A phenylalanine on one of the target's helices lies at the heart of this site, its greasy ring within reach of two binder helices at once. The target is an N-terminal domain-containing protein from Gammaproteobacteria, and the binder was a 91-residue miniprotein. All the structures and outcomes described here are model predictions that have not been checked by experiment.

Target sequence: MCNINAVTQSVYSAKNQELLDEHKQKFALSSEQWAGFRQWVEAGRKVKKGAKGCEIFMVCEKKVENEGKQEGDEDKKRQVVKSVYVFNKDHTEALEQSSQAH

Starting binder: QSIELLYLVLDLILDLLEDEYGKEDRRFIRRIRRIVRKIKRAKNYEELAYFAAQLREFKEEGYDSELIRAMVNEVEFYFLEENEEYYFYYN

Folding the sequences together gives this model.
């Protein structure tokens, strides 16, 4: 039910939860932890051969750095939705060169 | 985020692509390797974006691979973060 990003510890949105739960059932995965390729590498893990990623939708916030924004009008919400692939922890393994396993 | 991390990630994805396609289409894998080498030699994010666009074109050739899309995502996230234009959420 509660899928999370393994690196940021954020709980995925309801829409992404549906996508992740469907993927878990399709591939008989059990972990609630997911991350992108880079994030898994940052966590000392790599995606295994044969793994299938799940496409989800990530909200990116575009930084606003001009002047001229009115005070009541400043929303930092130039949001962009991008798709990304995330991989379940069950589809990862420890990196061989990691000496700082935590 | 470091560029060395990006290069490692690209190499890991390439290894997975080779495992999936390598015995059936060596030319496809060679083409992707060449693009990855160019990414590693790129001097600015415009070159990175150009090579990421070359990776996206494989879908039009019939190679609709999640691994290629993951590779493109990793390059694009790197240059967006490096430019400080976006703050990313995994939500």
């Amino acid at each position: 039910m509660c899928n999370i990003n393994a690196v940021t510890q954020s709980v995925y949105s309801a829409k992404n939860q549906e996508l992740l739960d469907e993927h878990k059932q399709k591939f008989a995965l059990s972990s609630e932890q997911w991350a992108g390729f880079r994030q898994w590498v940052e966590a000392g893990r790599k995606v295994k051969k044969g793994a299938k990623g799940c496409e989800i939708f990530m909200v990116c916030e575009k930084k606003v750095e001009n002047e001229g924004k009115q005070e009541g009008d400043e929303d930092k919400k130039r949001q962009v939705v991008k798709s990304v692939y995330v991989f379940n922890k069950d589809h990862t393994e420890a990196l061989e060169q990691s000496s700082q396993a935590h | 985020q470091s560029i060395e991390l990006l290069y490692l990630v690209l190499d890991l994805i390439l290894d997975l692509l080779e495992d999936e396609y390598g015995k059936e289409d060596r030319r496809f894998i060679r083409r992707i390797r060449r693009i990855v080498r160019k990414i590693k030699r790129a001097k600015n994010y415009e070159e990175l974006a150009y090579f990421a666009a070359q990776l996206r074109e494989f879908k039009e050739e019939g190679y609709d691979s999640e691994l290629i899309r993951a590779m493109v995502n990793e390059v694009e996230f790197y240059f967006l973060e490096e430019n400080e234009e976006y703050y990313f959420y995994y939500n």

That phenylalanine is F37. At the start, the binder's helix 1 lay across the target's F37, R38, V41 and K49. Its helix 4 met F37 from another side and reached the target's strand from K82 to Y85, while its tail loop ran along the strand from M58 to E61. Each step swapped one or two binder residues and was compared with the baseline, the best design up to that point.

## Step 1: E85N

Swapping the tail's E85 for asparagine left predicted binding about the same. Both residues made a backbone-to-backbone hydrogen bond with the target's K63. Such a bond does not use the side chain, which probably explains why the charge was dispensable. The baseline stayed.

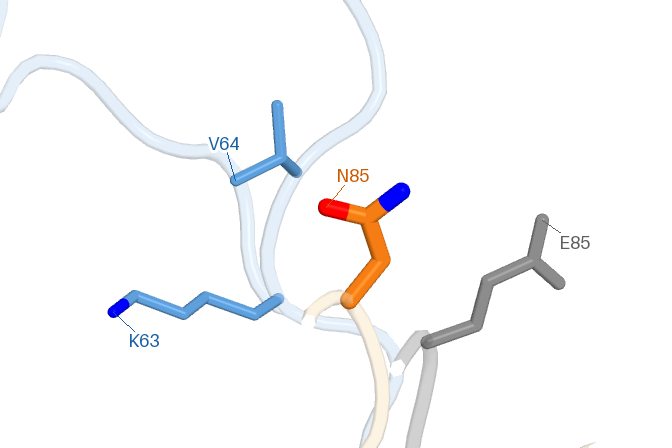
E85N beside the target's K63 and V64, with the old side chain gray, the new one orange and target residues blue, as in all the close-ups. Dashes in these pictures mark polar contacts in a single prediction; some don't hold up in repeat predictions, and the text doesn't count them.

## Step 2: L5D and E84T

The calculation disfavored L5D with E84T, and the pair was dropped. In helix 1, L5 had rested against the target's R38, V41 and E42. Aspartate kept only R38 and put a negative charge near E42, a plausible source of repulsion. At the end of helix 4, E84 had only grazed the target's K63, and threonine made no lasting contact. Position 5 is the likelier culprit, though it was not tested alone.

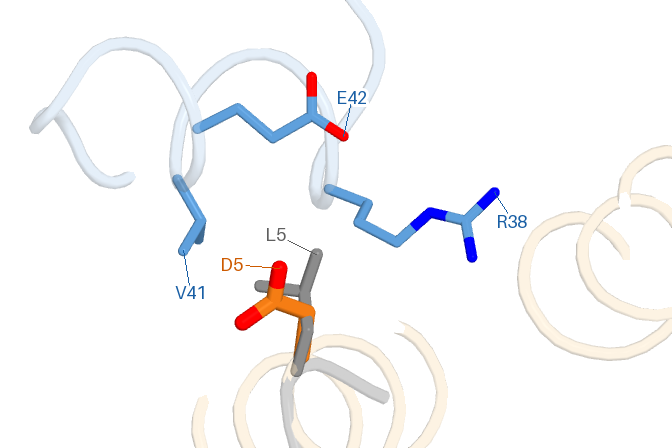
L5D with the target's R38, V41 and E42.

## Step 3: D19E and E74N

With D19E in helix 1 and E74N in helix 4, the design was predicted to bind far worse. E19 still touched the target's K49 but lost the salt bridge. E74 had lain against the target's F37 and R38 and hydrogen-bonded to the R38 backbone, whereas neutral N74 hardly reached either. Either loss could have contributed, and neither swap was kept.

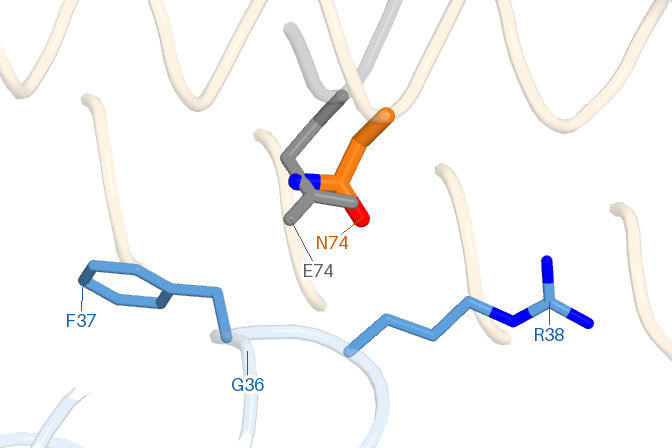
E74N with the target's G36, F37 and R38.

## Step 4: L12F and F88L

L12F and F88L together made no clear difference to the calculation. In helix 1, the larger F12 exchanged the target's K46 for V41 and L95. In the tail, the smaller L88 held the target's C60 but let go of M58. Both positions stayed hydrophobic, and gains may have offset losses. The baseline was unchanged.

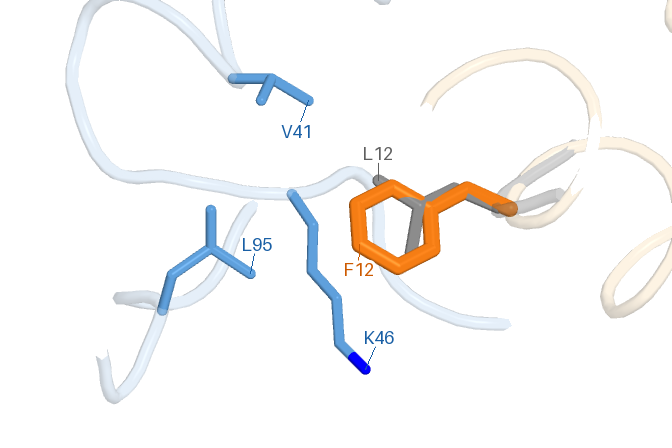
L12F among the target's V41, K46 and L95.

## Step 5: L80M and Y89H

The pair L80M and Y89H was predicted to bind better and became the baseline. In helix 4, the flexible methionine kept leucine's contact with the target's K82 and also reached C60. In the tail, H89 preserved tyrosine's contacts and hydrogen bonds with the target's V59 and E61. Elsewhere, the binder's E76 gained a salt bridge to K82, while its E74 loosened from R38. A snugger fit around K82 may have helped, but the credit cannot be divided.

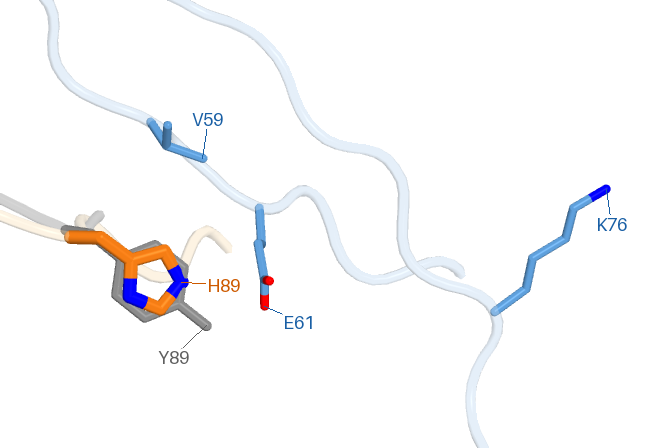
Y89H with the target's V59, E61 and K76.

## Step 6: N73Q

The calculation favored N73Q, in helix 4, and it was carried forward. Asparagine had hydrogen-bonded to the backbone of the target's S83. Glutamine, one carbon longer, kept that bond, added another to the Y85 backbone and lay against V84 and Y85. An exposed strand edge offers unpaired backbone groups, and the longer amide seems to have reached them better.

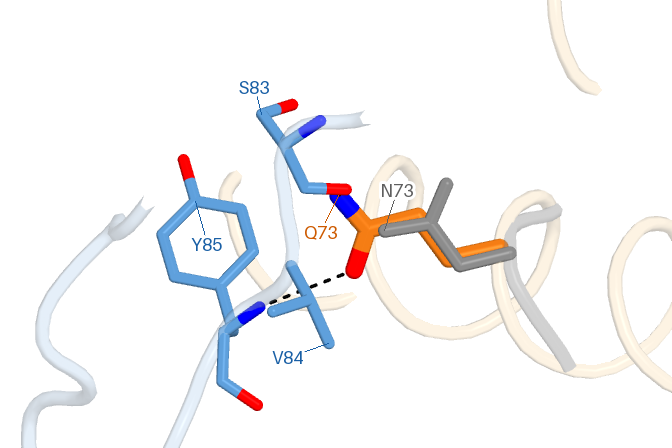
N73Q along the target's S83, V84 and Y85.

## Step 7: E85D

Predicted binding held steady with E85D, which was not adopted. The shorter acid kept the backbone bond to the target's K63 and also leaned against that residue. As in step 1, the side chain at this tail position appeared to matter little.

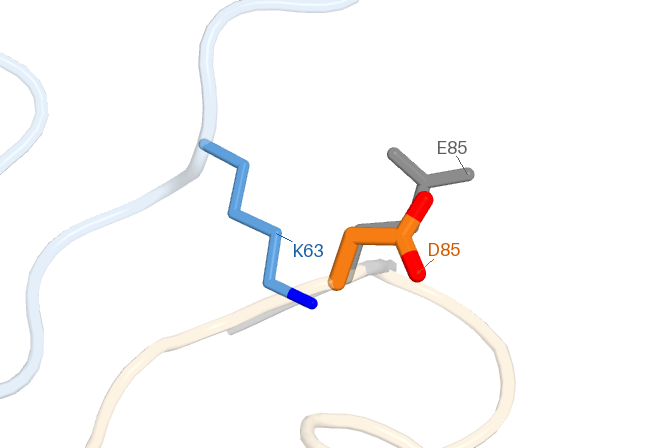
E85D next to the target's K63.

## Step 8: Y7D and R69N

Y7D combined with R69N was disfavored by the calculation and set aside. Position 7, in helix 1, had no persistent contact with the target either way. In helix 4, R69 had hydrogen-bonded to the target's Y85, while the shorter N69 merely touched it. That lost bond may explain the result, although aspartate, a poor helix former, could also have unsettled helix 1.

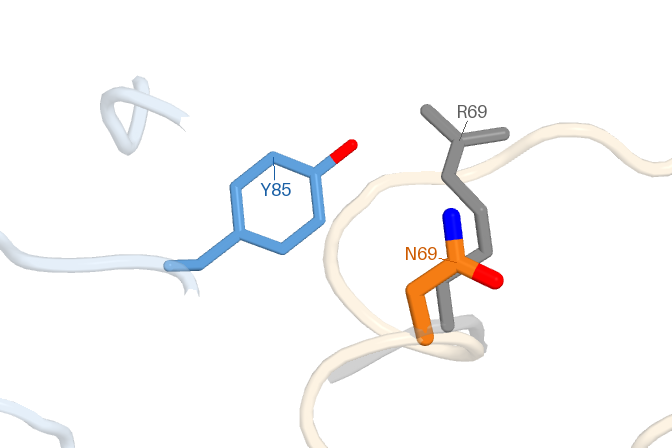
R69N beside the target's Y85.

## Step 9: D19N

D19N was predicted to bind about as well as the baseline, which stayed in place. Asparagine still lay against the target's K49 but had no charge for a salt bridge. Exposed ion pairs compete with water and often contribute little, as seems to have been the case here.

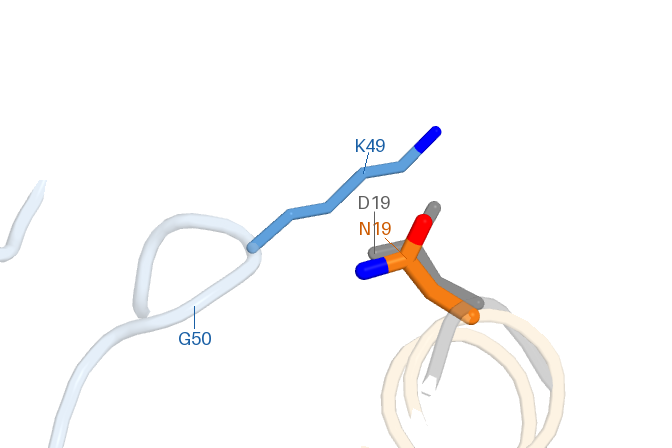
D19N with the target's K49 and G50.

## Step 10: I13V

The design carrying I13V in helix 1 was predicted to bind worse and was discarded. Both side chains touched the target's F37, but valine is one carbon smaller and may have covered the ring less well. The salt bridge from the binder's E76 to the target's K82 also disappeared, though the contacts do not show why.

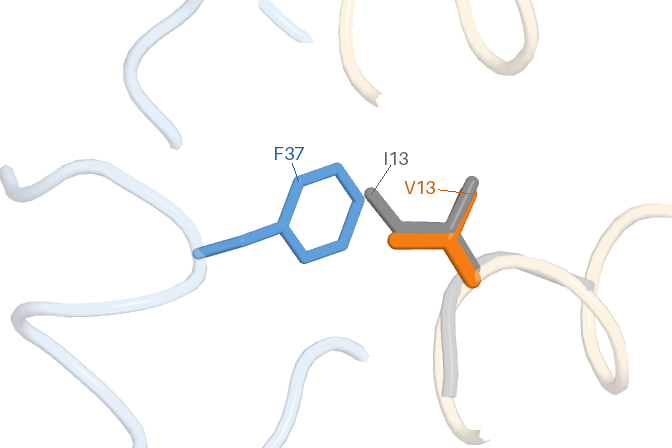
I13V against the target's F37.

## Step 11: I13L and Y90F

The calculation strongly disfavored I13L with Y90F, so the baseline stood. L13 still met the target's F37, but the binder's A70 no longer did. In the tail, Y90 had nestled among the target's N5, T8, Q39 and M58, whereas F90 only brushed T8 and S10. Tyrosine's hydroxyl may suit that largely polar pocket, and leucine's different branching may have disturbed the fit around F37.

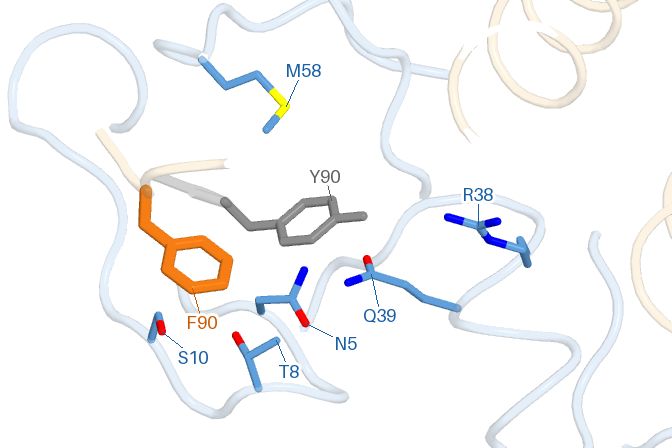
Y90F with the target's N5, T8, S10, R38, Q39 and M58.

## Step 12: Y86Q and H89S

Two tail swaps, Y86Q and H89S, gave far worse predicted binding and were rejected. Y86 had spread over the target's C60, E61, K62 and V80, while glutamine only skimmed C60 and E61. S89 kept the backbone bond to the target's V59 but lost the hydrogen bond to E61. Backbone bonds from the binder's E85 and Y87 vanished too, suggesting that one or both rings had helped hold the tail along the strand.

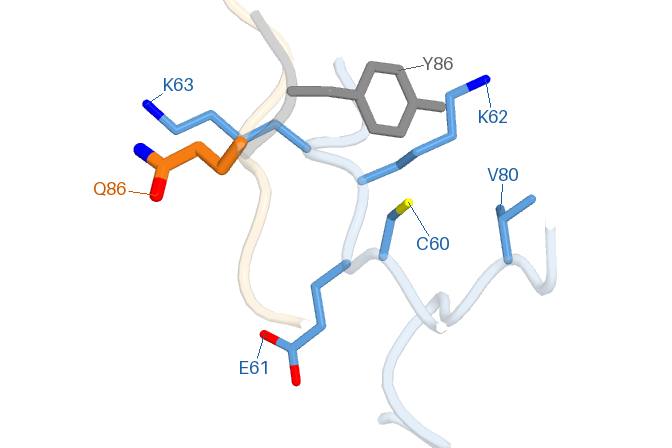
Y86Q with the target's C60, E61, K62, K63 and V80.

## Step 13: D19A

The calculation was indifferent to D19A, and the baseline was retained. Even alanine touched the target's K49, again without a salt bridge. Together with step 9, this suggests that the large drop in step 3 owed more to E74N than to losing this ion pair.

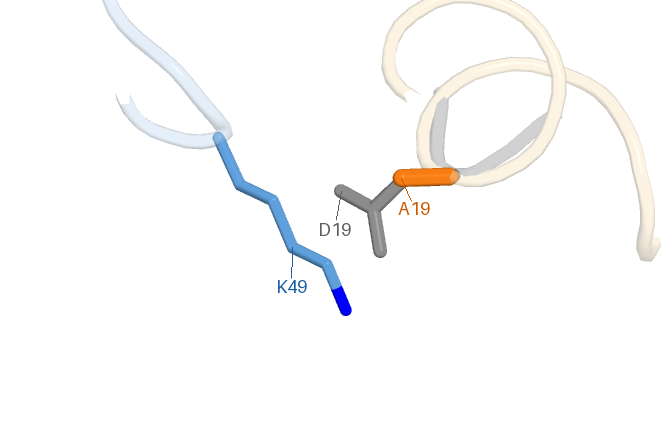
D19A beside the target's K49.

## Step 14: E74R and F88Y

E74R with F88Y was strongly disfavored and went no further. The binder could not be placed reliably on the target, so there were no new contacts to interpret. Arginine at 74 might be repelled by the target's R38, and a hydroxyl at 88 might fit poorly where phenylalanine had covered the target's M58 and C60. Both ideas remain conjecture.

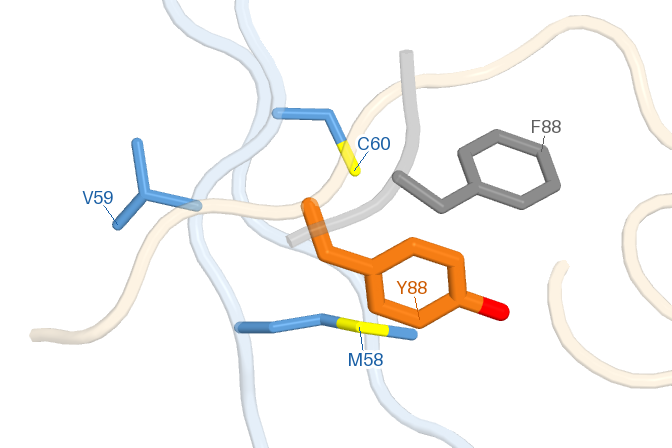
F88Y with the target's M58, V59 and C60.

## Step 15: L16W and E74F

Introducing L16W and E74F made predicted binding far worse, and neither was kept. In helix 1, tryptophan retained leucine's contacts with the target's F37, V47 and K49 and extended to G50 and A51. F74 lay against the target's R38. However, the binder's A70 lost F37, and its Q73 lost the bond to the target's Y85. The bulky rings may have displaced helix 4, and position 74 had again lost its negative charge.

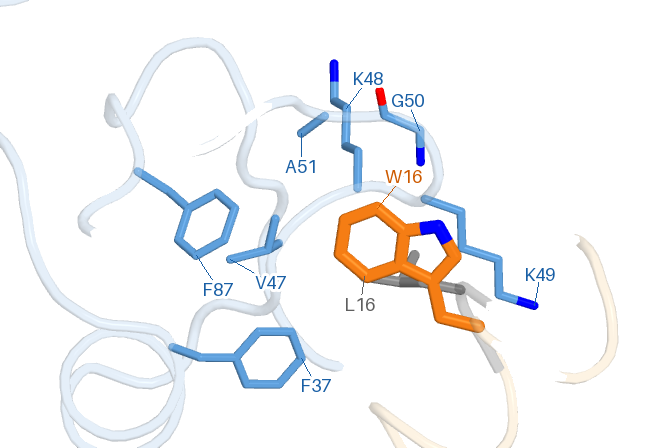
L16W with the target's F37, V47, K48, K49, G50, A51 and F87.

## Step 16: E84G and Y87V

E84G and Y87V were neither favored nor disfavored as a pair, leaving the baseline as it was. Position 84 stayed at the fringe of the interface. In the tail, V87 gave up tyrosine's contact with the target's K63 but kept the backbone bond to E61, which was probably this position's main contribution.

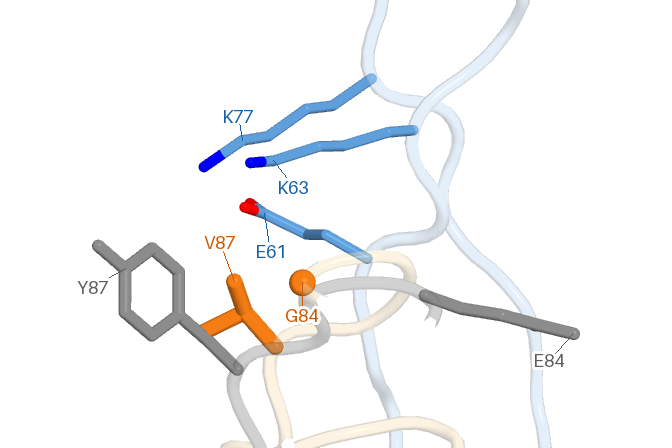
Y87V and E84G with the target's E61, K63 and K77.

## Step 17: A70V and Y86W

The calculation favored A70V with Y86W, and both entered the baseline. In helix 4, alanine had touched only the target's F37, while valine also reached the target's Y85 and F87, apparently filling space among these aromatic rings. In the tail, tryptophan kept tyrosine's contacts and added the target's R78. The binder's L12 also gained F37 and V41. This step alone could not show which swap mattered more.

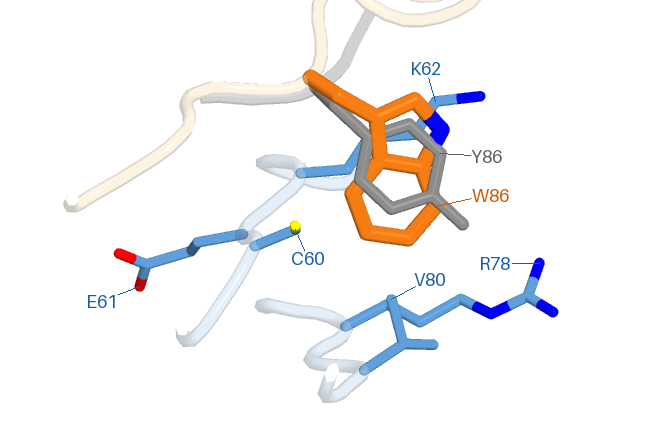
Y86W with the target's C60, E61, K62, R78 and V80.

## Step 18: E74D and Y87S

With E74D and Y87S, predicted binding was essentially unchanged, so the baseline held. S87 maintained the backbone bond to the target's E61. D74 lost glutamate's hydrogen bond to the target's R38 backbone and made only glancing contact, yet remained negative. Since asparagine, arginine and phenylalanine here had all accompanied large drops, charge may matter more than close contact, though position 74 was never swapped alone.

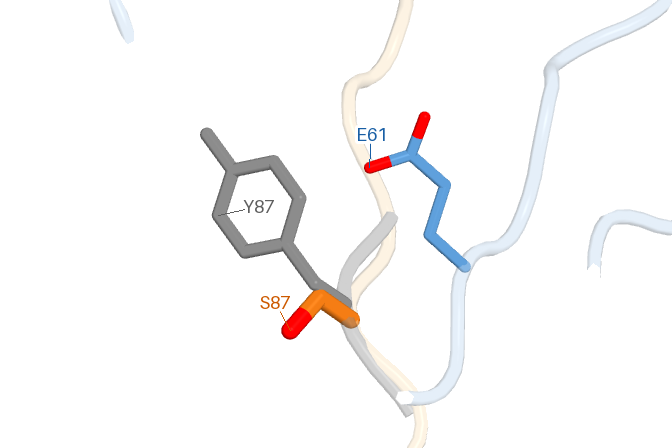
Y87S beside the target's E61.

## Step 19: W86Y

Reversing one swap with W86Y gave about the same predicted binding, and tryptophan stayed. Tyrosine lost the target's R78 but still covered C60, E61, K62 and V80. Either ring evidently served, which points to A70V as the main source of the gain in step 17.

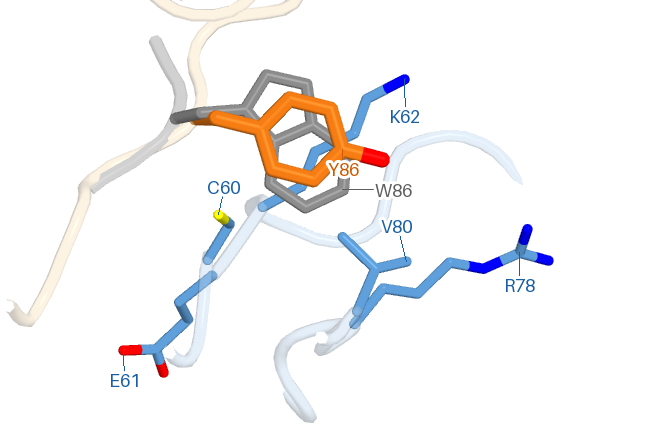
W86Y with the target's C60, E61, K62, R78 and V80.

## What the predictions favor

The best design came from step 17 and carried A70V, N73Q, L80M, Y86W and Y89H. It was predicted to bind far better than the starting binder, with a confidently modelled interface.

Final binder: QSIELLYLVLDLILDLLEDEYGKEDRRFIRRIRRIVRKIKRAKNYEELAYFAAQLREFKEEGYDSELIRVMVQEVEFYFMEENEEWYFHYN

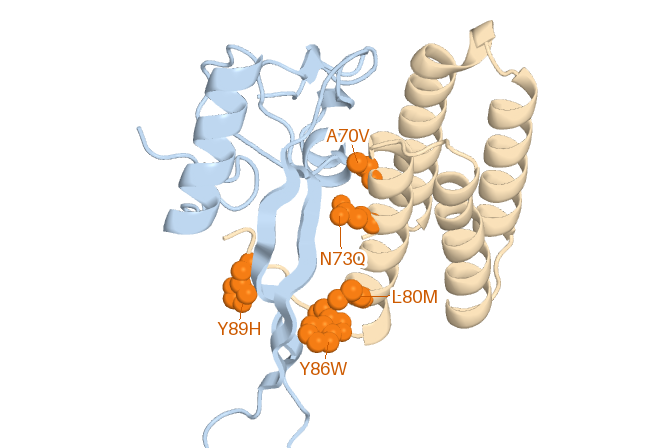
The whole final complex, with the target pale blue, the binder pale orange and side chains that differ from the start as orange spheres.

Around the target's F37, the predictions favor closely fitted aliphatic side chains: isoleucine at binder position 13, leucine at 16 and valine at 70, with leucine at 5 over the target's V41. The strand edge from the target's S83 to Y85 suits long polar partners, namely glutamine at 73 and probably arginine at 69. An acid at 74, near the target's R38, appears important.

In the tail, the calculation favors backbone pairing with the target's V59 and E61, supported by an aromatic ring at 86, a hydrophobic residue at 88, a ring such as histidine at 89 and tyrosine at 90. Methionine at 80 arrived together with that histidine, so its own value is uncertain. Binder positions 19, 84, 85 and 87 tolerated varied side chains.

The clearest thing to avoid is shrinking I13. On the weaker evidence of paired swaps, the predictions also argue against an acid near the target's E42, bulky rings crowding F37, a neutral or positive residue at 74, and replacing the tail's rings at 86 and 89 with smaller polar side chains.